Researcher: The target is the 5'-nucleotidase SurE from Chromobacterium violaceum: MKFLLSNDDGYFAPGLAMLAQTLQRYGEVVVVAPERDRSGASNSLTLDRPLTVRKAANGFHYVNGTPTDCVHLAVTGFLDFRPNMIFTGINHGPNMGDDTLYSGTVAAATEGFMLGIPSVAVSLAGHSGKHFASAGKVVEQLVERCLEEPFQQPVLLNVNVPDAPPEEVGALQVTRLGRRHAAQPVIKSQNPRGETIYWVGPVGAVQDAGAGTDFGCVASKQVSVTPLMLDLTAYGQLDRISTWLHR

The starting minibinder is: SARIERLREGMLELFAEVPTEVLKMGASESEGYRFLKARKHYFRDFMAEEGEELSDEYLNRELQAIMDRLMQ

Predicted starting complex, target first:
Amino acid sequence: MKFLLSNDDGYFAPGLAMLAQTLQRYGEVVVVAPERDRSGASNSLTLDRPLTVRKAANGFHYVNGTPTDCVHLAVTGFLDFRPNMIFTGINHGPNMGDDTLYSGTVAAATEGFMLGIPSVAVSLAGHSGKHFASAGKVVEQLVERCLEEPFQQPVLLNVNVPDAPPEEVGALQVTRLGRRHAAQPVIKSQNPRGETIYWVGPVGAVQDAGAGTDFGCVASKQVSVTPLMLDLTAYGQLDRISTWLHR
Amino acid sequence: SARIERLREGMLELFAEVPTEVLKMGASESEGYRFLKARKHYFRDFMAEEGEELSDEYLNRELQAIMDRLMQ
């Protein structure tokens, strides 16, 4: 197996180190990650400047770009092989529901999927910093399943692991994305130069979090595995909109 | 310099005030930390314009310390 790994926390992040350590047992690992923490970035390619790729002392490659750039450059450019699978993470914090639209971890996996490679975004759903090994164990289970029964078509999986010791983490469950209420208002403040500044407010409270959702699954201490699609077409609305448009 | 130190302290205060507002809106500790982490590049870029380069290590440590104090 040949694995390409990336993240949005940056190339020195402990979650990325755990991911690399976990996957080295199953094959060759190449890490290409942002040089800096890119939390908050999403599906963005850097189109307004060139990018550089450098190599850290630990053998990880780092890029002065987004998590999406890292995967794109690796697969289409500077690797001399095609990865069998792409894993992104292990993110320090969850990526569930509507948050997936803004996640650099999910965005990097999405890029791999668009390039035709099975891709898995992995997040530890908490901030303790103590249980990346629990997510590592989930990654092992997923890889072992792929070795036993390879995907016939590329998939994009969003995985959220409870922030708990391995013995407290339940089974892997297939889920759908939940939803949140509307975002909170902008936070107005001043910087030390006296300039008025605005922060985009926090996400709204969880709304759709029942059984079968990613939010509900993680709240029950189980591992959420959500298959994602890229095609945003609302196929069920095509006829209605056509009728409305052409009256 | 004293000006740079004062500006850095002002940025630390700003980054302590913003999560206080986020937590008042009902965010969890995890959501508060993510809010700060996602915006730490603003701190870095602000100080870089004033001539001080801050490492990810420094920023991560200071943001964690801010959250630790708010949750006590």
């Amino acid at each position: 197996m040949k694995f390409l790994l990336s993240n949005d926390d940056g190339y020195f992040a402990p979650g990325l180190a755990m991911l690399a350590q976990t996957l080295q047992r199953y094959g060759e690992v190449v890490v290409v990650a942002p040089e800096r923490d890119r939390s908050g970035a999403s599906n963005s390619l850097t189109l307004d400047r060139p990018l550089t790729v450098r190599k850290a002392a630990n053998g990880f490659h780092y890029v002065n770009g987004t998590p999406t750039d890292c995967v794109h450059l690796a697969v289409t450019g500077f690797l001399d092989f095609r990865p069998n699978m792409i894993f992104t993470g292990i993110n320090h914090g969850p990526n569930m529901g509507d948050d997936t639209l803004y996640s650099g971890t999910v965005a990097a996996a999405t890029e791999g999927f668009m390039l035709g490679i099975p891709s898995v975004a992995v997040s530890l759903a908490g901030h303790s910093g103590k249980h990346f090994a629990s997510a590592g164990k989930v990654v092992e289970q997923l890889v072992e399943r792929c070795l036993e029964e390879p995907f016939q078509q590329p998939v994009l999986l969003n995985v959220n692991v409870p922030d708990a010791p391995p013995e407290e983490v339940g089974a892997l469950q297939v889920t759908r994305l939940g939803r949140r209420h509307a975002a909170q208002p902008v936070i107005k403040s001043q910087n030390p130069r006296g300039e008025t500044i605005y922060w985009v407010g926090p996400v709204g409270a969880v709304q759709d979090a029942g059984a079968g959702t990613d939010f509900g699954c993680v709240a029950s201490k189980q591992v959420s595995v959500t298959p994602l699609m890229l095609d945003l077409t609302a196929y069920g609305q095509l006829d209605r909109i056509s009728t409305w448009l052409h009256r | 310099s004293a000006r740079i130190e004062r500006l850095r302290e002002g940025m630390l205060e700003l980054f302590a005030e913003v999560p206080t507002e986020v937590l008042k809106m009902g965010a969890s500790e995890s959501e508060g930390y993510r809010f700060l982490k996602a915006r730490k590049h603003y701190f870095r870029d602000f100080m870089a314009e004033e001539g001080e380069e801050l490492s990810d290590e420094y920023l991560n440590r200071e943001l964690q310390a801010i959250m630790d104090r708010l949750m006590q």

Modeller: All structures and binding effects here come from computation, not measurement.

Researcher: What does the first trial, R44D in the binder's second helix, do?

Modeller: Predicted binding is greatly reduced. R44 lies against the target's R36, so an acid might seem a better partner, yet the model finds no reliable placement for the mutant. The contacts don't explain why.

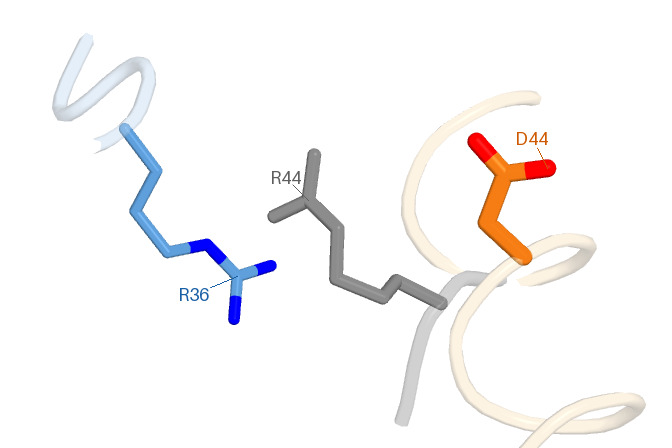
R44D beside target R36, with the old side chain gray, the new one orange and target residues blue. These views use one predicted model apiece and draw its polar contacts as dashes; the text counts only contacts that most of the models share.

Researcher: And S30G, early in that helix?

Modeller: Predicted affinity rises, and this becomes the reference. Serine grazes target P94, G126 and H127; glycine grazes only H127. The binder shifts, and its K37 gains a salt bridge to target D37, though some first-helix packing is lost. Removing the side chain may let the helix settle better.

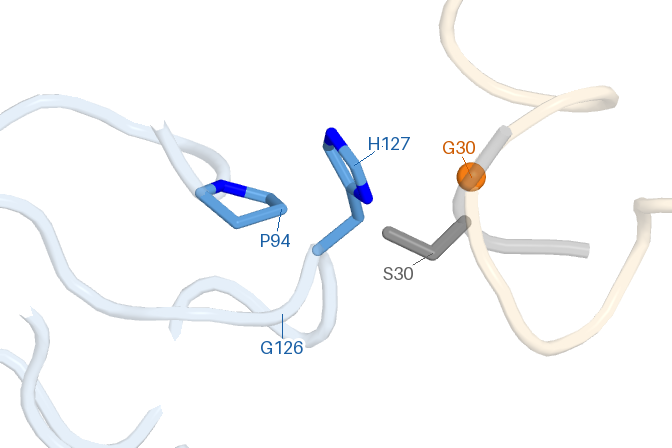
S30G with target P94, G126 and H127.

Researcher: What about A38F with Y42I, further along?

Modeller: The pair is predicted to destabilize the complex severely. A38 skims target W199, while Y42 hydrogen-bonds to N191 and rests against I197 and W199. No dependable pose remains. Phenylalanine may crowd the interface, and isoleucine cannot make that bond, but their effects aren't separable.

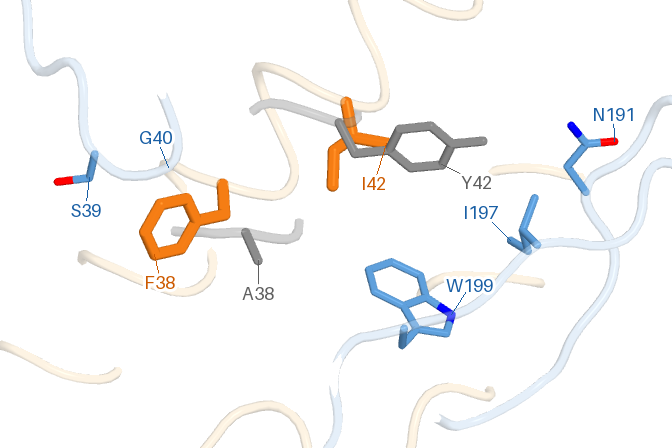
A38F and Y42I with target S39, G40, N191, I197 and W199.

Researcher: F46Y, in the same helix?

Modeller: Predicted binding is reduced. F46 lies against target N191, P192 and R193. Tyrosine loses P192, as does the binder's L7, so the added hydroxyl may disturb a close fit.

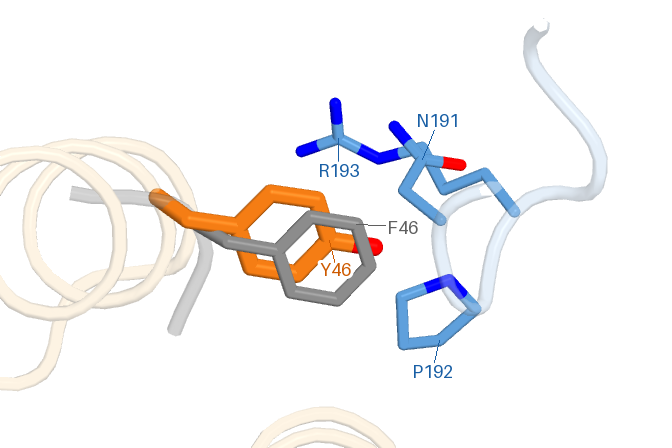
F46Y with target N191, P192 and R193.

Researcher: How do M25R in the first helix and R39H in the second fare?

Modeller: The predicted effect is positive, making this the reference. M25 touches target Q184; R25 instead hydrogen-bonds to the P185 backbone, meets I187 and forms a backbone-to-backbone bond with A205. H39, like the arginine, touches W199. The pose shifts, bringing binder L14 and V18 back onto W199 but breaking K37's salt bridge to target D37. The new bonds may help, though neither mutation is isolated.

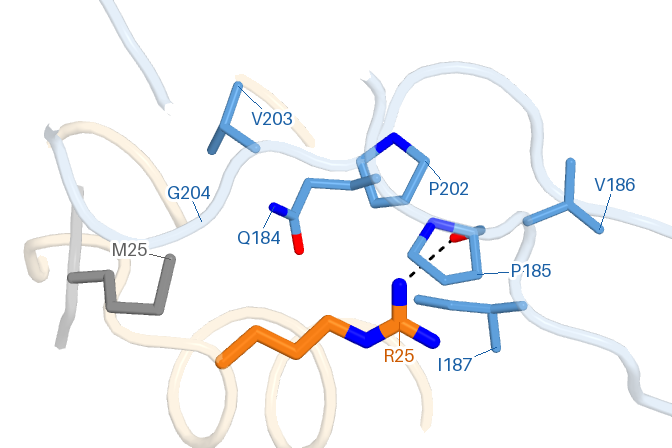
M25R with target Q184 to I187 and P202 to G204, the old binder laid onto the new pose.

Researcher: Next, E29D with R34E, both in the second helix?

Modeller: Predicted affinity falls steeply. E29 hydrogen-bonds to target H127, whereas D29 holds no lasting contact. R34 bonds to N95 and the backbones of P94 and D99; E34 gives these up for H127. Either loss could matter.

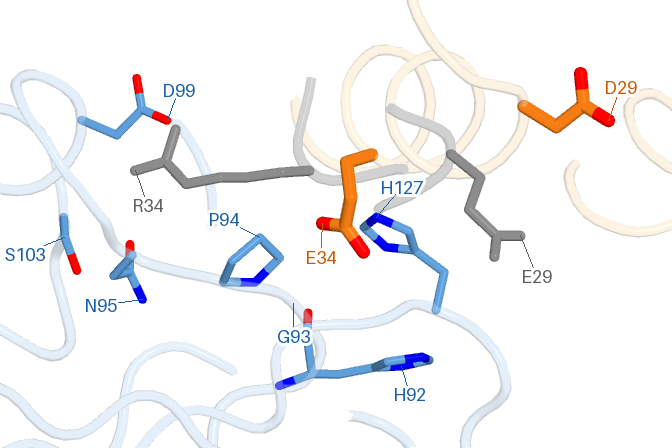
E29D and R34E with target H92 to N95, D99, S103 and H127.

Researcher: And E29D with F15Y, in the first helix?

Modeller: This is far less likely to bind, by the model. Either ring at 15 touches target W199, but D29 again lets go of H127. The binder moves, and its R25 loses the bond to target A205. This trial cannot apportion the blame.

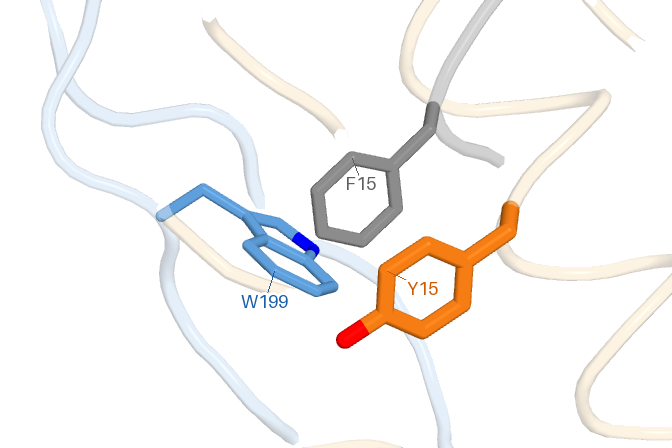
F15Y beside target W199.

Researcher: What if R34E comes with nearby G32A?

Modeller: The predicted effect is strongly negative. Neither glycine nor alanine at 32 keeps a target contact. E34 only brushes target H92 and G93, losing arginine's hydrogen bonds, and binder E29 releases H127. R34E is the likelier suspect, though it isn't isolated here.

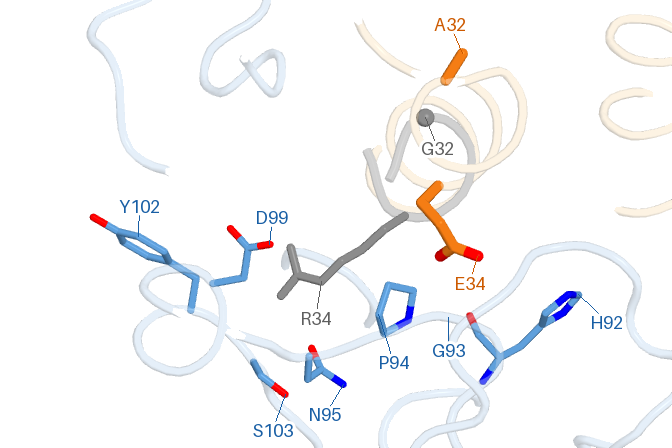
G32A and R34E with target H92 to N95, D99, Y102 and S103.

Researcher: E31W, on the same stretch?

Modeller: Predicted binding is sharply reduced. E31 forms a salt bridge with target R180, despite sitting near the acidic D99. Tryptophan lies against G201 and P202 instead, and that packing apparently cannot replace the charge pair.

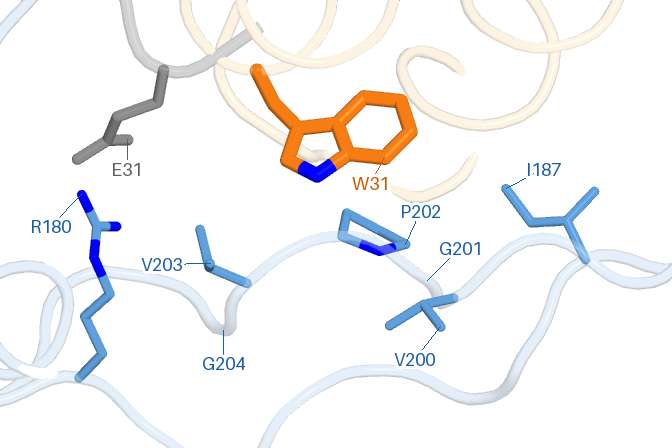
E31W with target R180, I187 and V200 to G204.

Researcher: What does E29D do alone?

Modeller: It is predicted to destabilize the complex greatly. Aspartate keeps the charge but is one carbon shorter, probably too short to hold target H127. Binder L14, R25 and A27 also lose contacts.

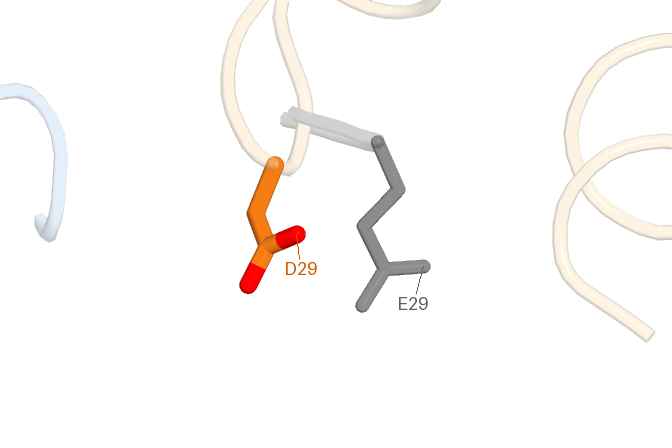
E29D, with the old binder laid onto the new pose and no target residue close enough to draw.

Researcher: And E29D with E53D, in the loop after the second helix?

Modeller: Predicted affinity drops a long way. D29 merely grazes target H127. E53 has no steady partner, and D53 only brushes target R36, offering no rescue for a mutation that is costly alone.

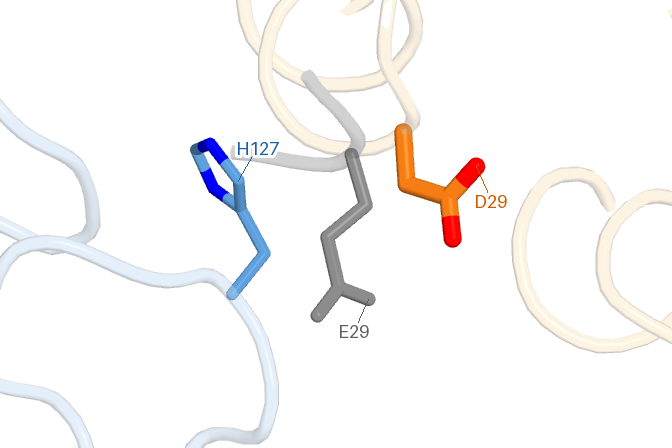
E29D near target H127.

Researcher: R34E by itself?

Modeller: The model makes it much less likely to bind. Glutamate cannot donate hydrogen bonds to backbone carbonyls as arginine does, and target D99 may repel it. It bonds to H127 instead, while binder E29 loses that partner. This mutation alone could account for both earlier pairs containing it.

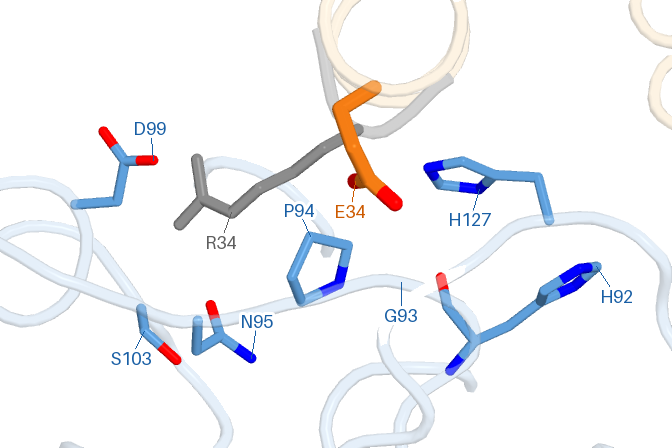
R34E with target H92 to N95, D99, S103 and H127.

Researcher: How about L14D in the first helix with D56S in the third?

Modeller: The predicted effect is large and negative. L14 nestles against target N191 and W199, while D14 only skims S189 and Q190. D56 touches target F12 and bonds to the D37 backbone; serine barely reaches F12 and R36. Losing either the greasy contact or the polar anchor could be responsible.

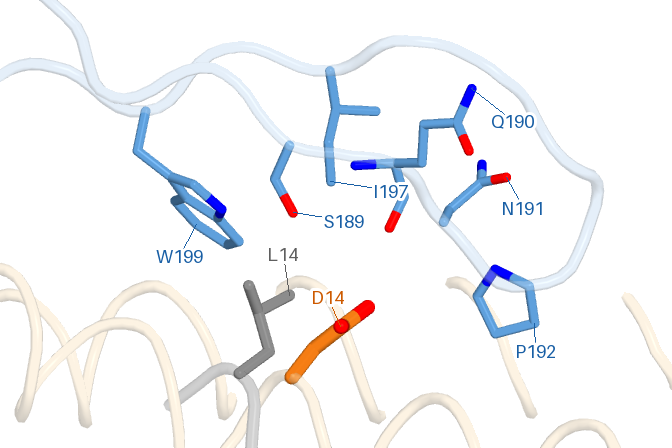
L14D with target S189 to P192, I197 and W199.

Researcher: H39Y with R44K, in the second helix?

Modeller: Predicted binding is heavily reduced. Tyrosine keeps histidine's contact with target W199, but lysine leaves R36. The pose shifts, and binder F15 comes off W199. The larger ring may crowd it, though R44K could equally be at fault.

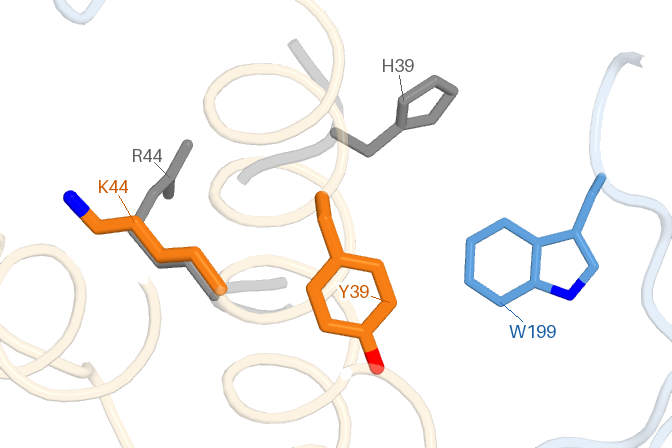
H39Y and R44K with target W199, the old binder laid onto the new pose.

Researcher: What about F15Y alone?

Modeller: Predicted affinity falls sharply, although the ring still touches target W199. Binder R34 trades its P94 contact and D99 backbone bond for a salt bridge with D99, and K37 loses target N91. The hydroxyl may be poorly accommodated, but the local contacts don't show how.

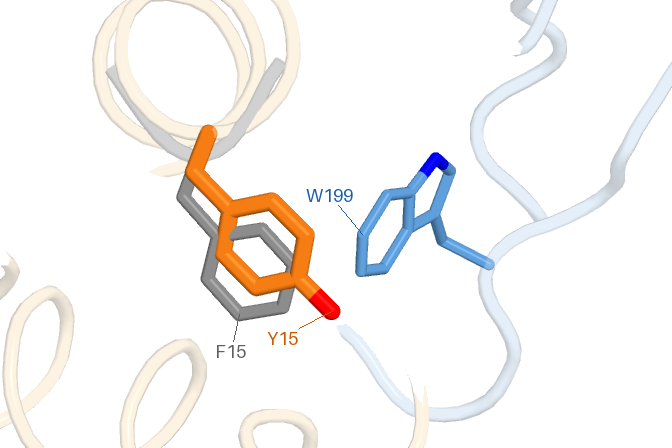
F15Y next to target W199.

Researcher: And restoring the starting residues with R25M and G30S?

Modeller: That is predicted to destabilize the complex substantially. Methionine touches target Q184, I187 and P202 but lacks the bonds to P185 and A205. Serine gains a bond to H127, while binder R34 and K37 lose theirs to D99 and N91. Keeping H39 is not enough to preserve the predicted gains.

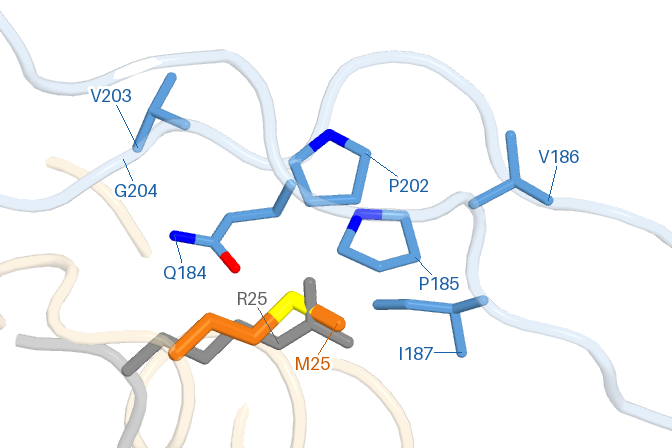
R25M with target Q184 to I187 and P202 to G204.

Researcher: What does F46W do?

Modeller: Predicted binding is greatly reduced. Tryptophan retains target N191, P192 and R193, yet binder R25 loses I187, and R34 loses P94 and its D99 backbone bond. Since tyrosine also fares worse, a ring larger than phenylalanine's may seat the helix less well.

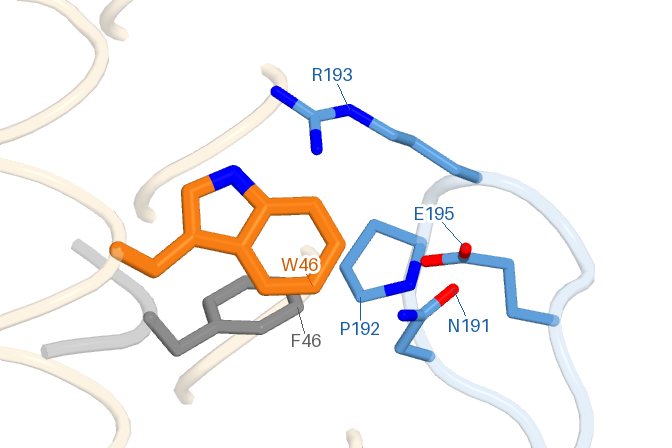
F46W with target N191, P192, R193 and E195.

Researcher: Which design is best overall?

Modeller: The reference carrying S30G, M25R and R39H, whose predicted binding is greatly improved over the start, with a confidently modelled interface: SARIERLREGMLELFAEVPTEVLKRGASEGEGYRFLKAHKHYFRDFMAEEGEELSDEYLNRELQAIMDRLMQ

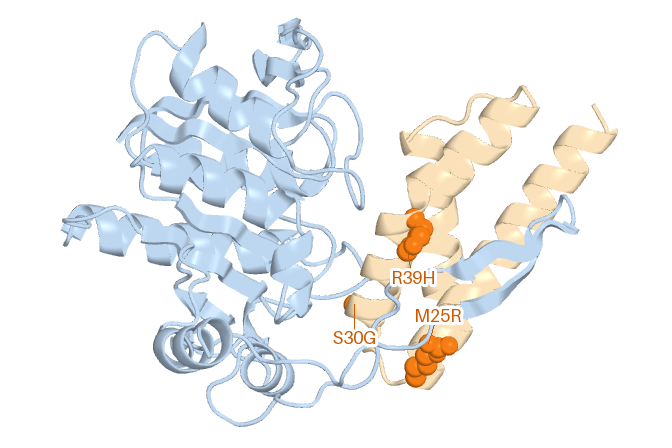
The final complex, target pale blue and binder pale orange, with side chains that differ from the start as orange spheres.

Researcher: What does this target want from a binder?

Modeller: The predictions favor nonpolar side chains around target W199 and P192, supplied by binder L7, M11, L14, F15, V18 and F46. Phenylalanine beats tyrosine at 15, and both tyrosine and tryptophan at 46.

They also favor polar side chains with the right reach and charge: E29 for target H127, E31 for R180, and R34 for P94, N95 and D99. Glycine suits 30, and R25 with H39 is favored as a pair. Binder K37, K40, E49 and E50 form further salt bridges in the model, but go untested.

The predictions argue against shortening E29, making 34 or 44 acidic, and replacing E31 with a bulky aromatic. They also favor keeping L14, A38, Y42 and D56, though those are changed only in pairs.